A nanobody against a DUF6881 domain-containing protein from Moraxella

The target is a DUF6881 domain-containing protein from Moraxella; the sequence used may be one domain of it: MRYIKTEWLHDDDDEFPSLYYSSFDDKGDEVQRIEVFTSGKILYADHTNQEGIDETWLYNTTIDDVLGCDDDNDEFINTEISQSEFDKLWQNPNNPKFKP
The starting design is a nanobody, with both chains numbered sequentially from their first residue: QVQLVESGGGLVQAGGSLRLSCAASGSISSDNIMGWYRQAPGKQRELVAAINSDGNTKYADSVKGRFTISRDNAKNTVYLQMNSLKPGDTAVYYCNLKDISGIRYDRYWGQGTQVTVSS

Backbone model:
């Protein structure tokens, strides 16, 4: 498992996320996704929340897609993060999977 | 640049059926999500149904068992079969496309089609 934080440097409001956090299995396939918006809205996806009315999904994104995302004009900043840092964000009460 | 063209709205009596269509034109990736949102007067726009390029679907609880989303990937067209319509389904229905490119996506909206269900 590898964990990538991606900052998207854009001037839009809540149309698009400003931060992505993703986990990838040993094949490089995305298995968890967190989208963070400037308003503070956070959306979560994994294979189990295909049943909800969540506005985000797991896409067919790979770790190579993310790390090879050469943005035009340095729009994206990728940082590999620890499992502990990812899990702190994933295990949030606002995540439908971890509602208290 | 993507354009969405909706069709199939109208007036129908409660218990009736309608089928909405939305065709996407332009350059679209093979990894995309198409769907339908609706907005009734005085309400916030809500997701009705969505389908990804692999055929996986999501539905709002209020429409499960009554509405079926499907797609034709060759035509980049999404369909919403609406059965057992209720007056509460009255809204403007908007087609939506989320076009995936790496980590990011672009969103596109149709102009909307009116669905009116009379009691």
């Amino acid at each position: 498992m590898r964990y990538i934080k991606t900052e998207w440097l854009h001037d839009d409001d809540d149309e698009f996320p400003s931060l992505y956090y993703s986990s990838f299995d040993d094949k490089g396939d995305e298995v968890q996704r967190i989208e963070v918006f400037t308003s503070g809205k956070i959306l979560y996806a994994d294979h189990t929340n295909q049943e909800g009315i969540d506005e985000t999904w797991l896409y067919n994104t790979t770790i190579d897609d993310v790390l090879g995302c050469d943005d035009d004009n340095d729009e994206f900043i990728n940082t590999e993060i620890s499992q502990s840092e990812f899990d702190k964000l994933w295990q949030n009460p606002n995540n439908p999977k971890f509602k208290p | 640049q993507v354009q969405l063209v909706e069709s199939g709205g109208g007036l129908v009596q409660a218990g009736g059926s309608l089928r909405l269509s939305c065709a996407a034109s332009g350059s679209i990736s093979s990894d995309n999500i198409m769907g339908w949102y609706r907005q009734a007067p005085g309400k916030q726009r809500e997701l009705v149904a969505a389908i990804n390029s692999d055929g996986n679907t999501k539905y709002a609880d209020s429409v499960k068992g009554r509405f079926t989303i499907s797609r034709d990937n060759a035509k980049n067209t999404v369909y919403l079969q609406m059965n057992s319509l209720k007056p509460g389904d009255t809204a403007v229905y908007y087609c939506n496309l989320k076009d995936i490119s790496g980590i990011r996506y672009d969103r596109y909206w149709g102009q909307g089609t009116q669905v009116t269900v009379s009691s």
Structures and outcomes alike are computed by a model, not measured, so whether any of these designs really binds is unknown.

The first candidate changes Y to L at position 105, in CDR3. In the starting design, Y105 lies against F16 and P17, in a loop of the target. The predicted effect is negative, and the starting design remains the best. The model doesn't place L105 with confidence, so the contacts can't explain the result. Leucine does give up tyrosine's aromatic ring and hydroxyl, which may be part of the cost.

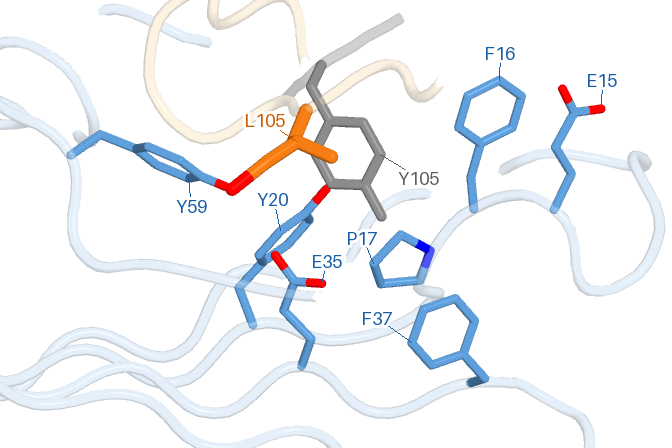
Y to L at position 105, with the old side chain in gray, the new one in orange and target residues including F16, P17 and Y20 in blue. Here and below, any dashes link polar atoms that lie close in one sampled model; the text follows the consensus of the predictions, so the two can differ.

The next candidate changes I to L at position 103, also in CDR3. I103 sits among the target's T6, Y20, V66 and F76, and its backbone hydrogen-bonds to R33. The replacement is predicted to be neutral, and the starting design is kept. L103 holds the same neighbors and adds C69, while its backbone bond moves to Y20. D31 of the binder also gains contact with the target's Y59. Leucine is about as large and greasy as isoleucine, which probably explains the small difference.

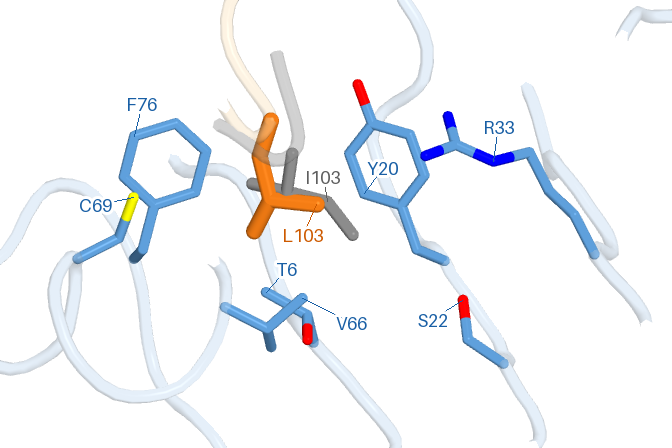
I to L at position 103, near target residues T6, Y20, V66, C69 and F76.

Position 105 comes up again, this time as Y to N. The residue being replaced is still the tyrosine that rests on F16 and P17. This candidate underperforms the starting design in silico and is not carried forward. N105 has no reliable predicted placement. Asparagine is polar but much smaller than tyrosine, so it may fill the space less well.

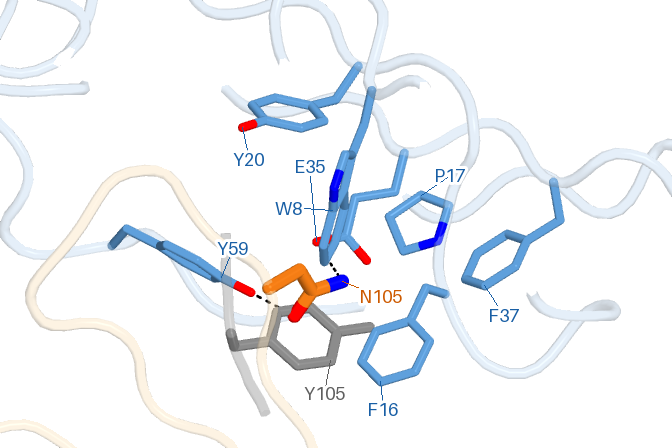
Y to N at position 105, near target residues W8, F16, P17, Y20 and E35.

Another candidate changes K to R at position 98 in CDR3, where the lysine side chain hydrogen-bonds to the backbone of the target's E55. The predicted effect is neutral, and the best design so far is unchanged. R98 bonds to the target's Y59 instead, and the binder's K58 picks up a bond to the backbone of E55. I103 loses its backbone bond to R33. Both residues are positively charged, so the swap is a mild one.

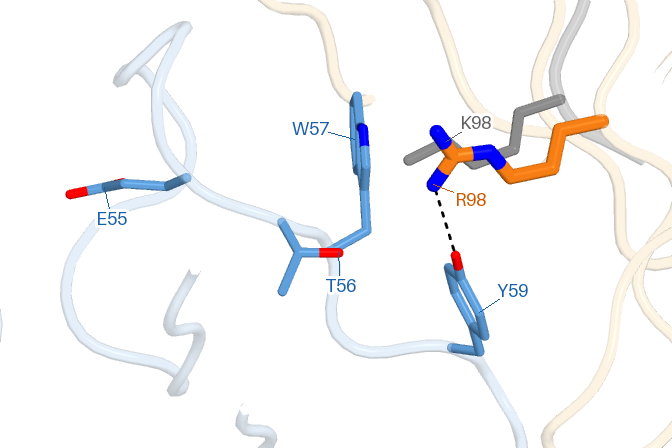
K to R at position 98, near target residues E55, T56, W57 and Y59.

In CDR2, S becomes L at position 53. The serine has no steady contact with the target. The model ranks this candidate level with the starting design, which stays in place. L53 finds no steady contact either, though I103 now also touches R33. A side chain that doesn't engage the target would be expected to matter little.

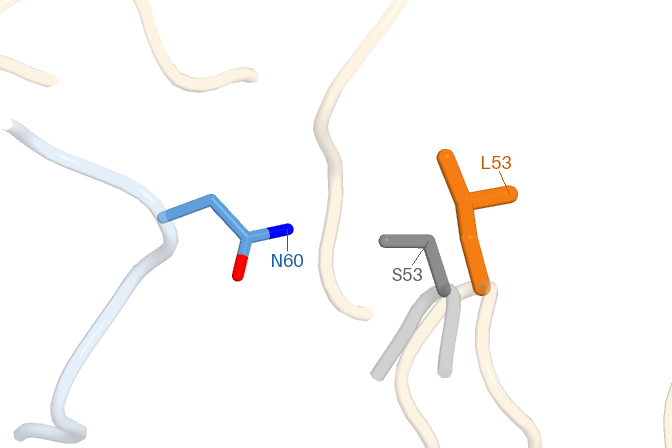
S to L at position 53, near target residue N60.

Next door, D becomes H at position 54. D54 has only a slight contact with the target's N60. The replacement is again predicted to be neutral and is not adopted. H54 does form a hydrogen bond with N60, and K58 gains one to the backbone of E55. I103 touches C69 and shifts its backbone bond from R33 to Y20. The contacts don't show why these gains bring no predicted benefit.

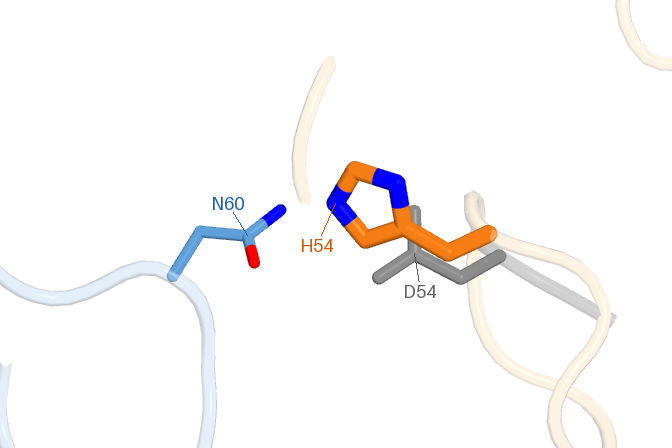
D to H at position 54, near target residue N60.

The next candidate combines three replacements: I to L at position 33 in CDR1, and R to H at 104 and Y to Q at 105 in CDR3. I33 touches W57 and Y59 of the target, R104 touches W8 and F76, and Y105 touches F16 and P17. Together they are predicted to be strongly deleterious, so the starting design stays. None of the three new residues is placed with confidence, and the trio can't show which one does the harm.

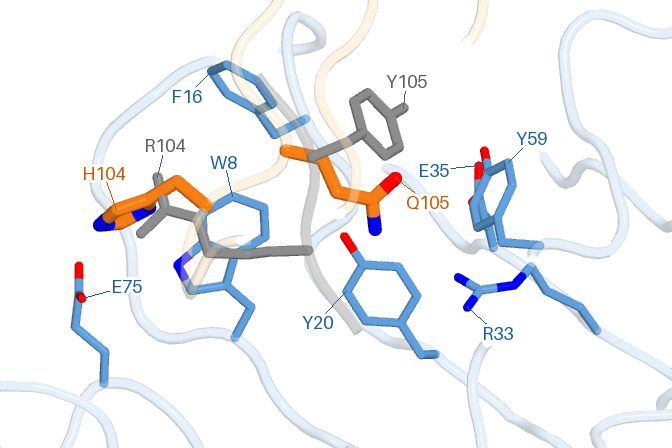
Y to Q at position 105 and R to H at position 104, laid onto the earlier design's pose, near target residues W8, F16, Y20, E35 and E75.

Another trio changes D to I at position 31 in CDR1, T to P at 57 in CDR2 and D to L at 106 in CDR3. The D31 side chain touches N60 and hydrogen-bonds to its backbone; T57 lies loosely near Q50 and W57, and D106 near F16. This candidate is less likely to bind, by the model, and is dropped. No new residue has a dependable placement. Isoleucine's side chain can't form the hydrogen bond that D31 made, which may contribute.

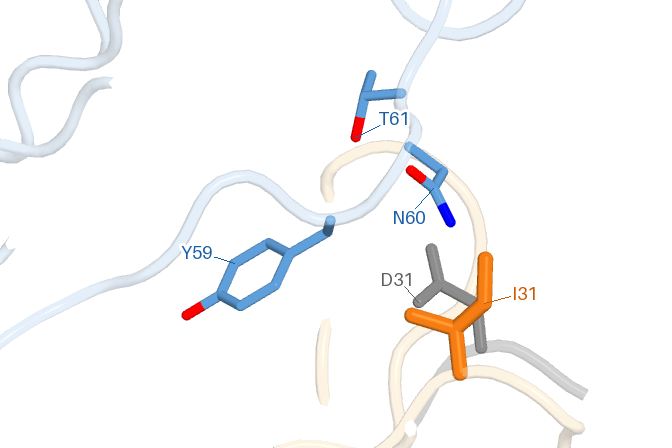
D to I at position 31, near target residues Y59, N60 and T61.

Three replacements also make up the next candidate: T to S at position 57, Y to Q at 105 and R to H at 107. T57 has its light contacts with Q50 and W57, Y105 rests on F16 and P17, and R107 lies loosely near E15, F16 and E55. The trio outperforms the starting design in silico and becomes the best design so far. Q105 now touches W8 and F16 and hydrogen-bonds to Y20 and E35. H107 touches E15 and F16, with a hydrogen bond to E15, while S57 stays loosely placed near E51 and W57. Elsewhere, D31 reaches Y59, and I103 gains C69 and trades its backbone bond to R33 for one to Y20. Glutamine's polar side chain suits the Y20 and E35 bonds, but the credit can't be divided among the three.

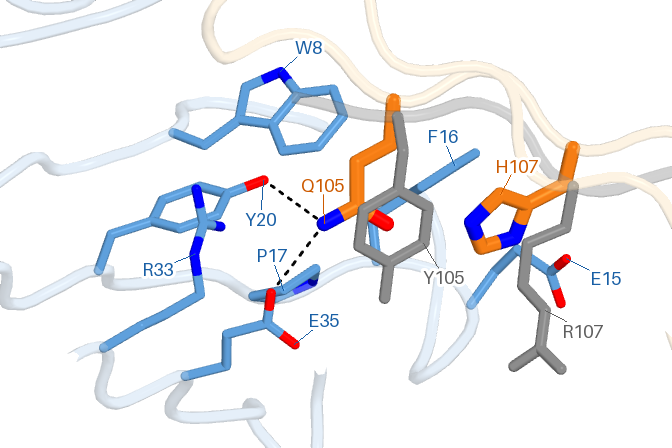
Y to Q at position 105 and R to H at position 107, near target residues W8, E15, F16, Y20 and E35.

From this new best, H becomes L at position 107. H107 touches E15 and F16 and hydrogen-bonds to E15. The predicted effect is positive, and L107 is carried forward. The leucine keeps both neighbors but loses the hydrogen bond, and I103 lets go of T6. A greasy side chain beside the aromatic F16 may be worth more here than the polar bond.

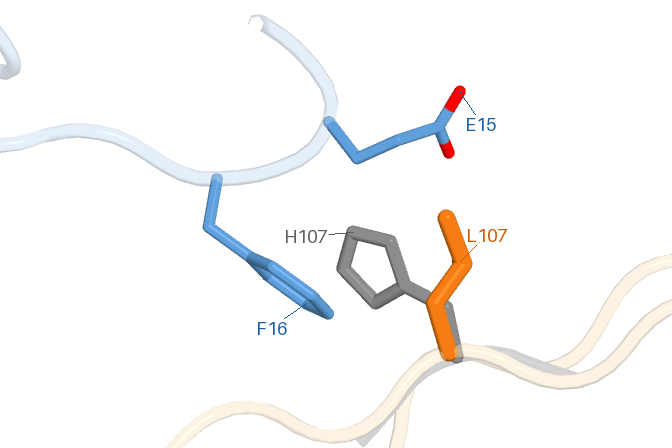
H to L at position 107, near target residues E15 and F16.

The next candidate changes the binder's own Y59 to F, in CDR2, along with I to L at position 100 and I to G at 103 in CDR3. The binder's Y59 lies loosely near E51 and I53, and I100 touches the target's Y59. I103 touches V66, C69 and F76, with a backbone bond to Y20. The trio underperforms by a wide margin in silico and is rejected. None of the replacements is confidently placed. Glycine has no side chain to fill the greasy space around 103, a possible factor among three changes.

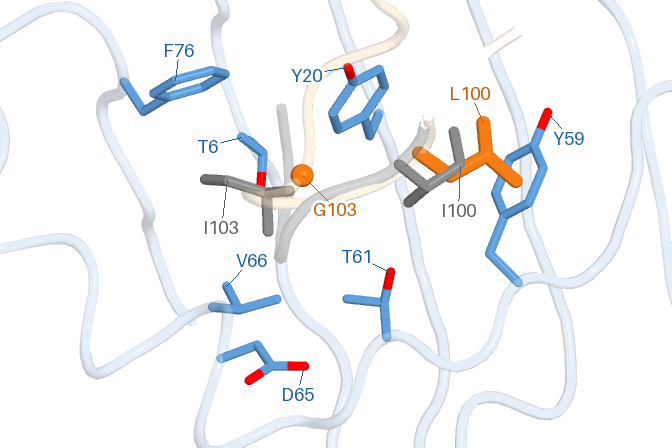
I to G at position 103 and I to L at position 100, laid onto the earlier design's pose, near target residues Y20, Y59, V66 and F76.

A single replacement follows: R to G at position 104. In the best design so far, R104 forms a salt bridge with E75 and touches F76. The change is predicted to be strongly deleterious, and R104 is kept. G104 has no trustworthy placement, but glycine has no side chain with which to pair with E75 or cover F76, and that loss probably matters.

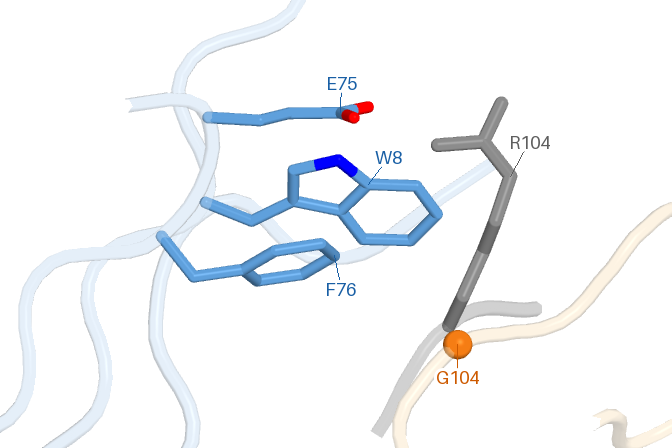
R to G at position 104, laid onto the earlier design's pose, near target residues W8, E75 and F76.

Another trio changes N to S at position 56 and S to T at 57, both in CDR2, and L to Y at 107. N56 lies loosely near W57, S57 near Q50 and E51, and L107 touches E15 and F16. By the model, this candidate is far less likely to bind, and the best design so far stands. The new residues aren't reliably placed. Tyrosine is bulkier than leucine and may not fit at 107, but the grouping leaves that open.

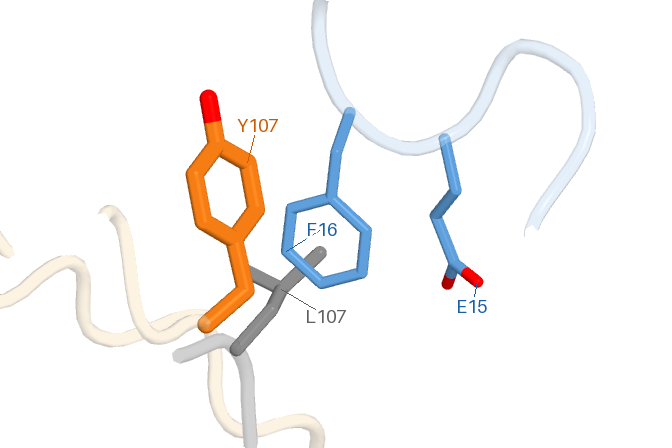
L to Y at position 107, near target residues E15 and F16.

At position 103, I now becomes P. The isoleucine touches V66, C69 and F76, and its backbone hydrogen-bonds to Y20. This candidate is predicted to be beneficial and becomes the best design so far. P103 keeps the backbone bond and its contacts with C69 and F76, but loses V66. The contacts alone don't account for the gain; proline's rigidity may help hold the loop in shape.

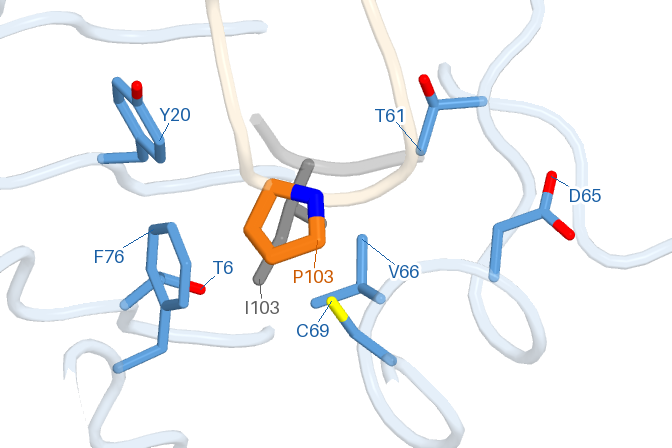
I to P at position 103, near target residues Y20, V66, C69 and F76.

Starting from the proline design, the next candidate changes D to S at position 31, P back to I at 103 and R to T at 104. D31 touches Y59 and N60 and hydrogen-bonds to the backbones of N60 and T61. P103 has the contacts just described, and R104 its salt bridge with E75 and contact with F76. The predicted effect is strongly negative, so nothing is carried forward. The new residues lack confident placements. Threonine is uncharged and can't keep the salt bridge, a likely part of the loss.

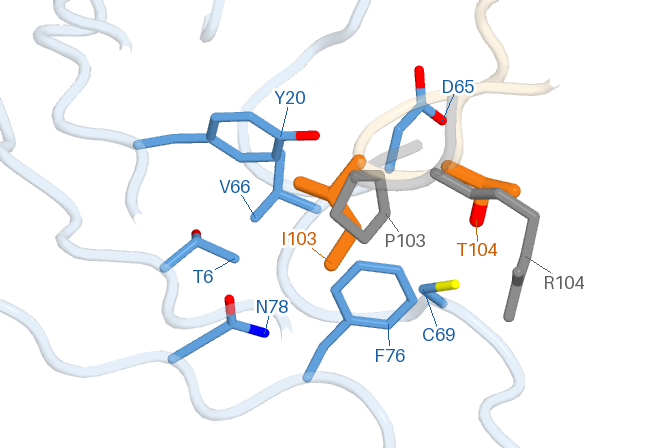
P to I at position 103 and R to T at position 104, laid onto the earlier design's pose, near target residues Y20, V66, C69 and F76.

Next, D becomes T at position 31, N becomes G at 52 and N becomes I at 56. D31 has the contacts just given, N52 touches W57, and N56 lies loosely near Q50 and W57. The trio is predicted to be far worse, and the best design so far is retained. T31 keeps Y59 but loses N60 and the hydrogen bonds, G52 has only a faint contact with W57, and I56 has no steady one. K58 also loses its contacts with E51 and G52. The loss of polar and contact-making side chains fits the result, though their shares can't be separated.

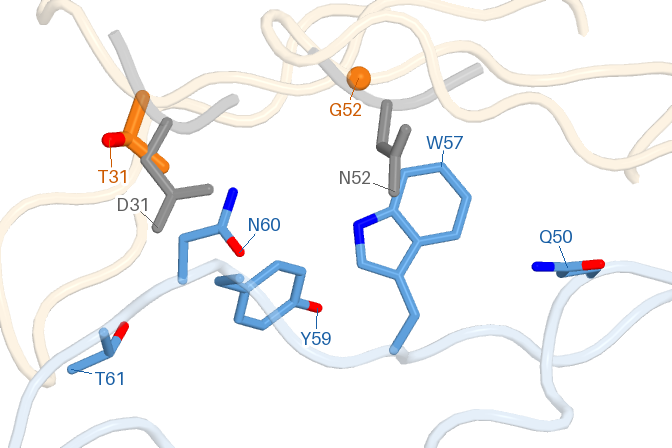
D to T at position 31 and N to G at position 52, near target residues W57, Y59, N60 and T61.

One more candidate changes D to E at position 54, where the aspartate has a slight contact with N60. The replacement is predicted to be neutral and isn't adopted. E54 makes the same slight contact, and the negative charge is unchanged, so little difference is expected.

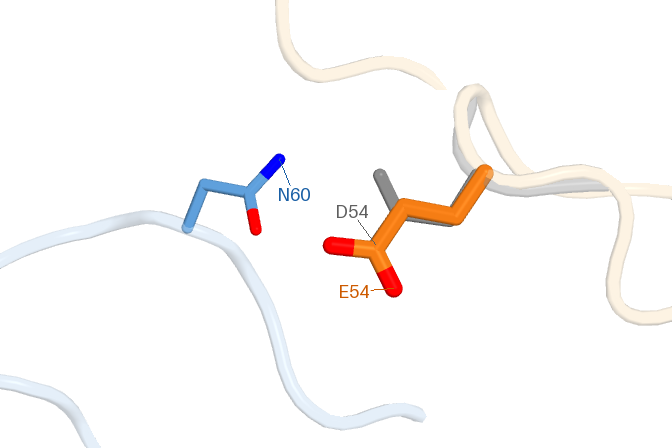
D to E at position 54, near target residue N60.

The best design overall is therefore the one with S57, P103, Q105 and L107. It is predicted to be far better than the starting design, and the model is moderately confident in its interface.
Best design: QVQLVESGGGLVQAGGSLRLSCAASGSISSDNIMGWYRQAPGKQRELVAAINSDGNSKYADSVKGRFTISRDNAKNTVYLQMNSLKPGDTAVYYCNLKDISGPRQDLYWGQGTQVTVSS

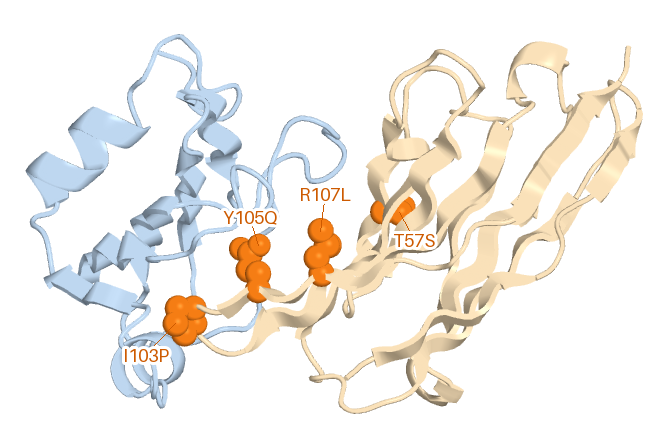
The whole final complex, with the target in pale blue, the binder in pale orange and the side chains that differ from the start as orange spheres.

What this target wants, as far as the predictions favor anything, is clearest at position 104: a long, positively charged arginine that can pair with E75 and cover F76. Glycine there is strongly disfavored on its own, and histidine and threonine appear only in groups that fail. At 107, near E15 and F16, leucine is favored over histidine, while tyrosine appears only in a failing group. At 103, beside C69 and F76, proline is favored over isoleucine, and leucine is about equal to isoleucine; glycine appears only in a failing group.

Position 105 faces W8, F16, Y20 and E35. Leucine and asparagine each do worse than tyrosine there, and glutamine belongs to one winning group and one losing one, so its value may depend on its neighbors, R104 among them. At 31, an aspartate that can bond to the backbones of N60 and T61 looks worth keeping, since isoleucine, serine and threonine all come in losing groups, though none was tried alone. I33, N52, K58 and I100 surround W57 and Y59 in the final model and are sensible to preserve, on structural evidence more than on isolated tests.

Positions 53, 54 and 98 tolerate the changes tried, so they offer freedom but no predicted gain so far. The main things to avoid are removing the arginine at 104 and changing several contact residues at once, which can hide the cause of a loss.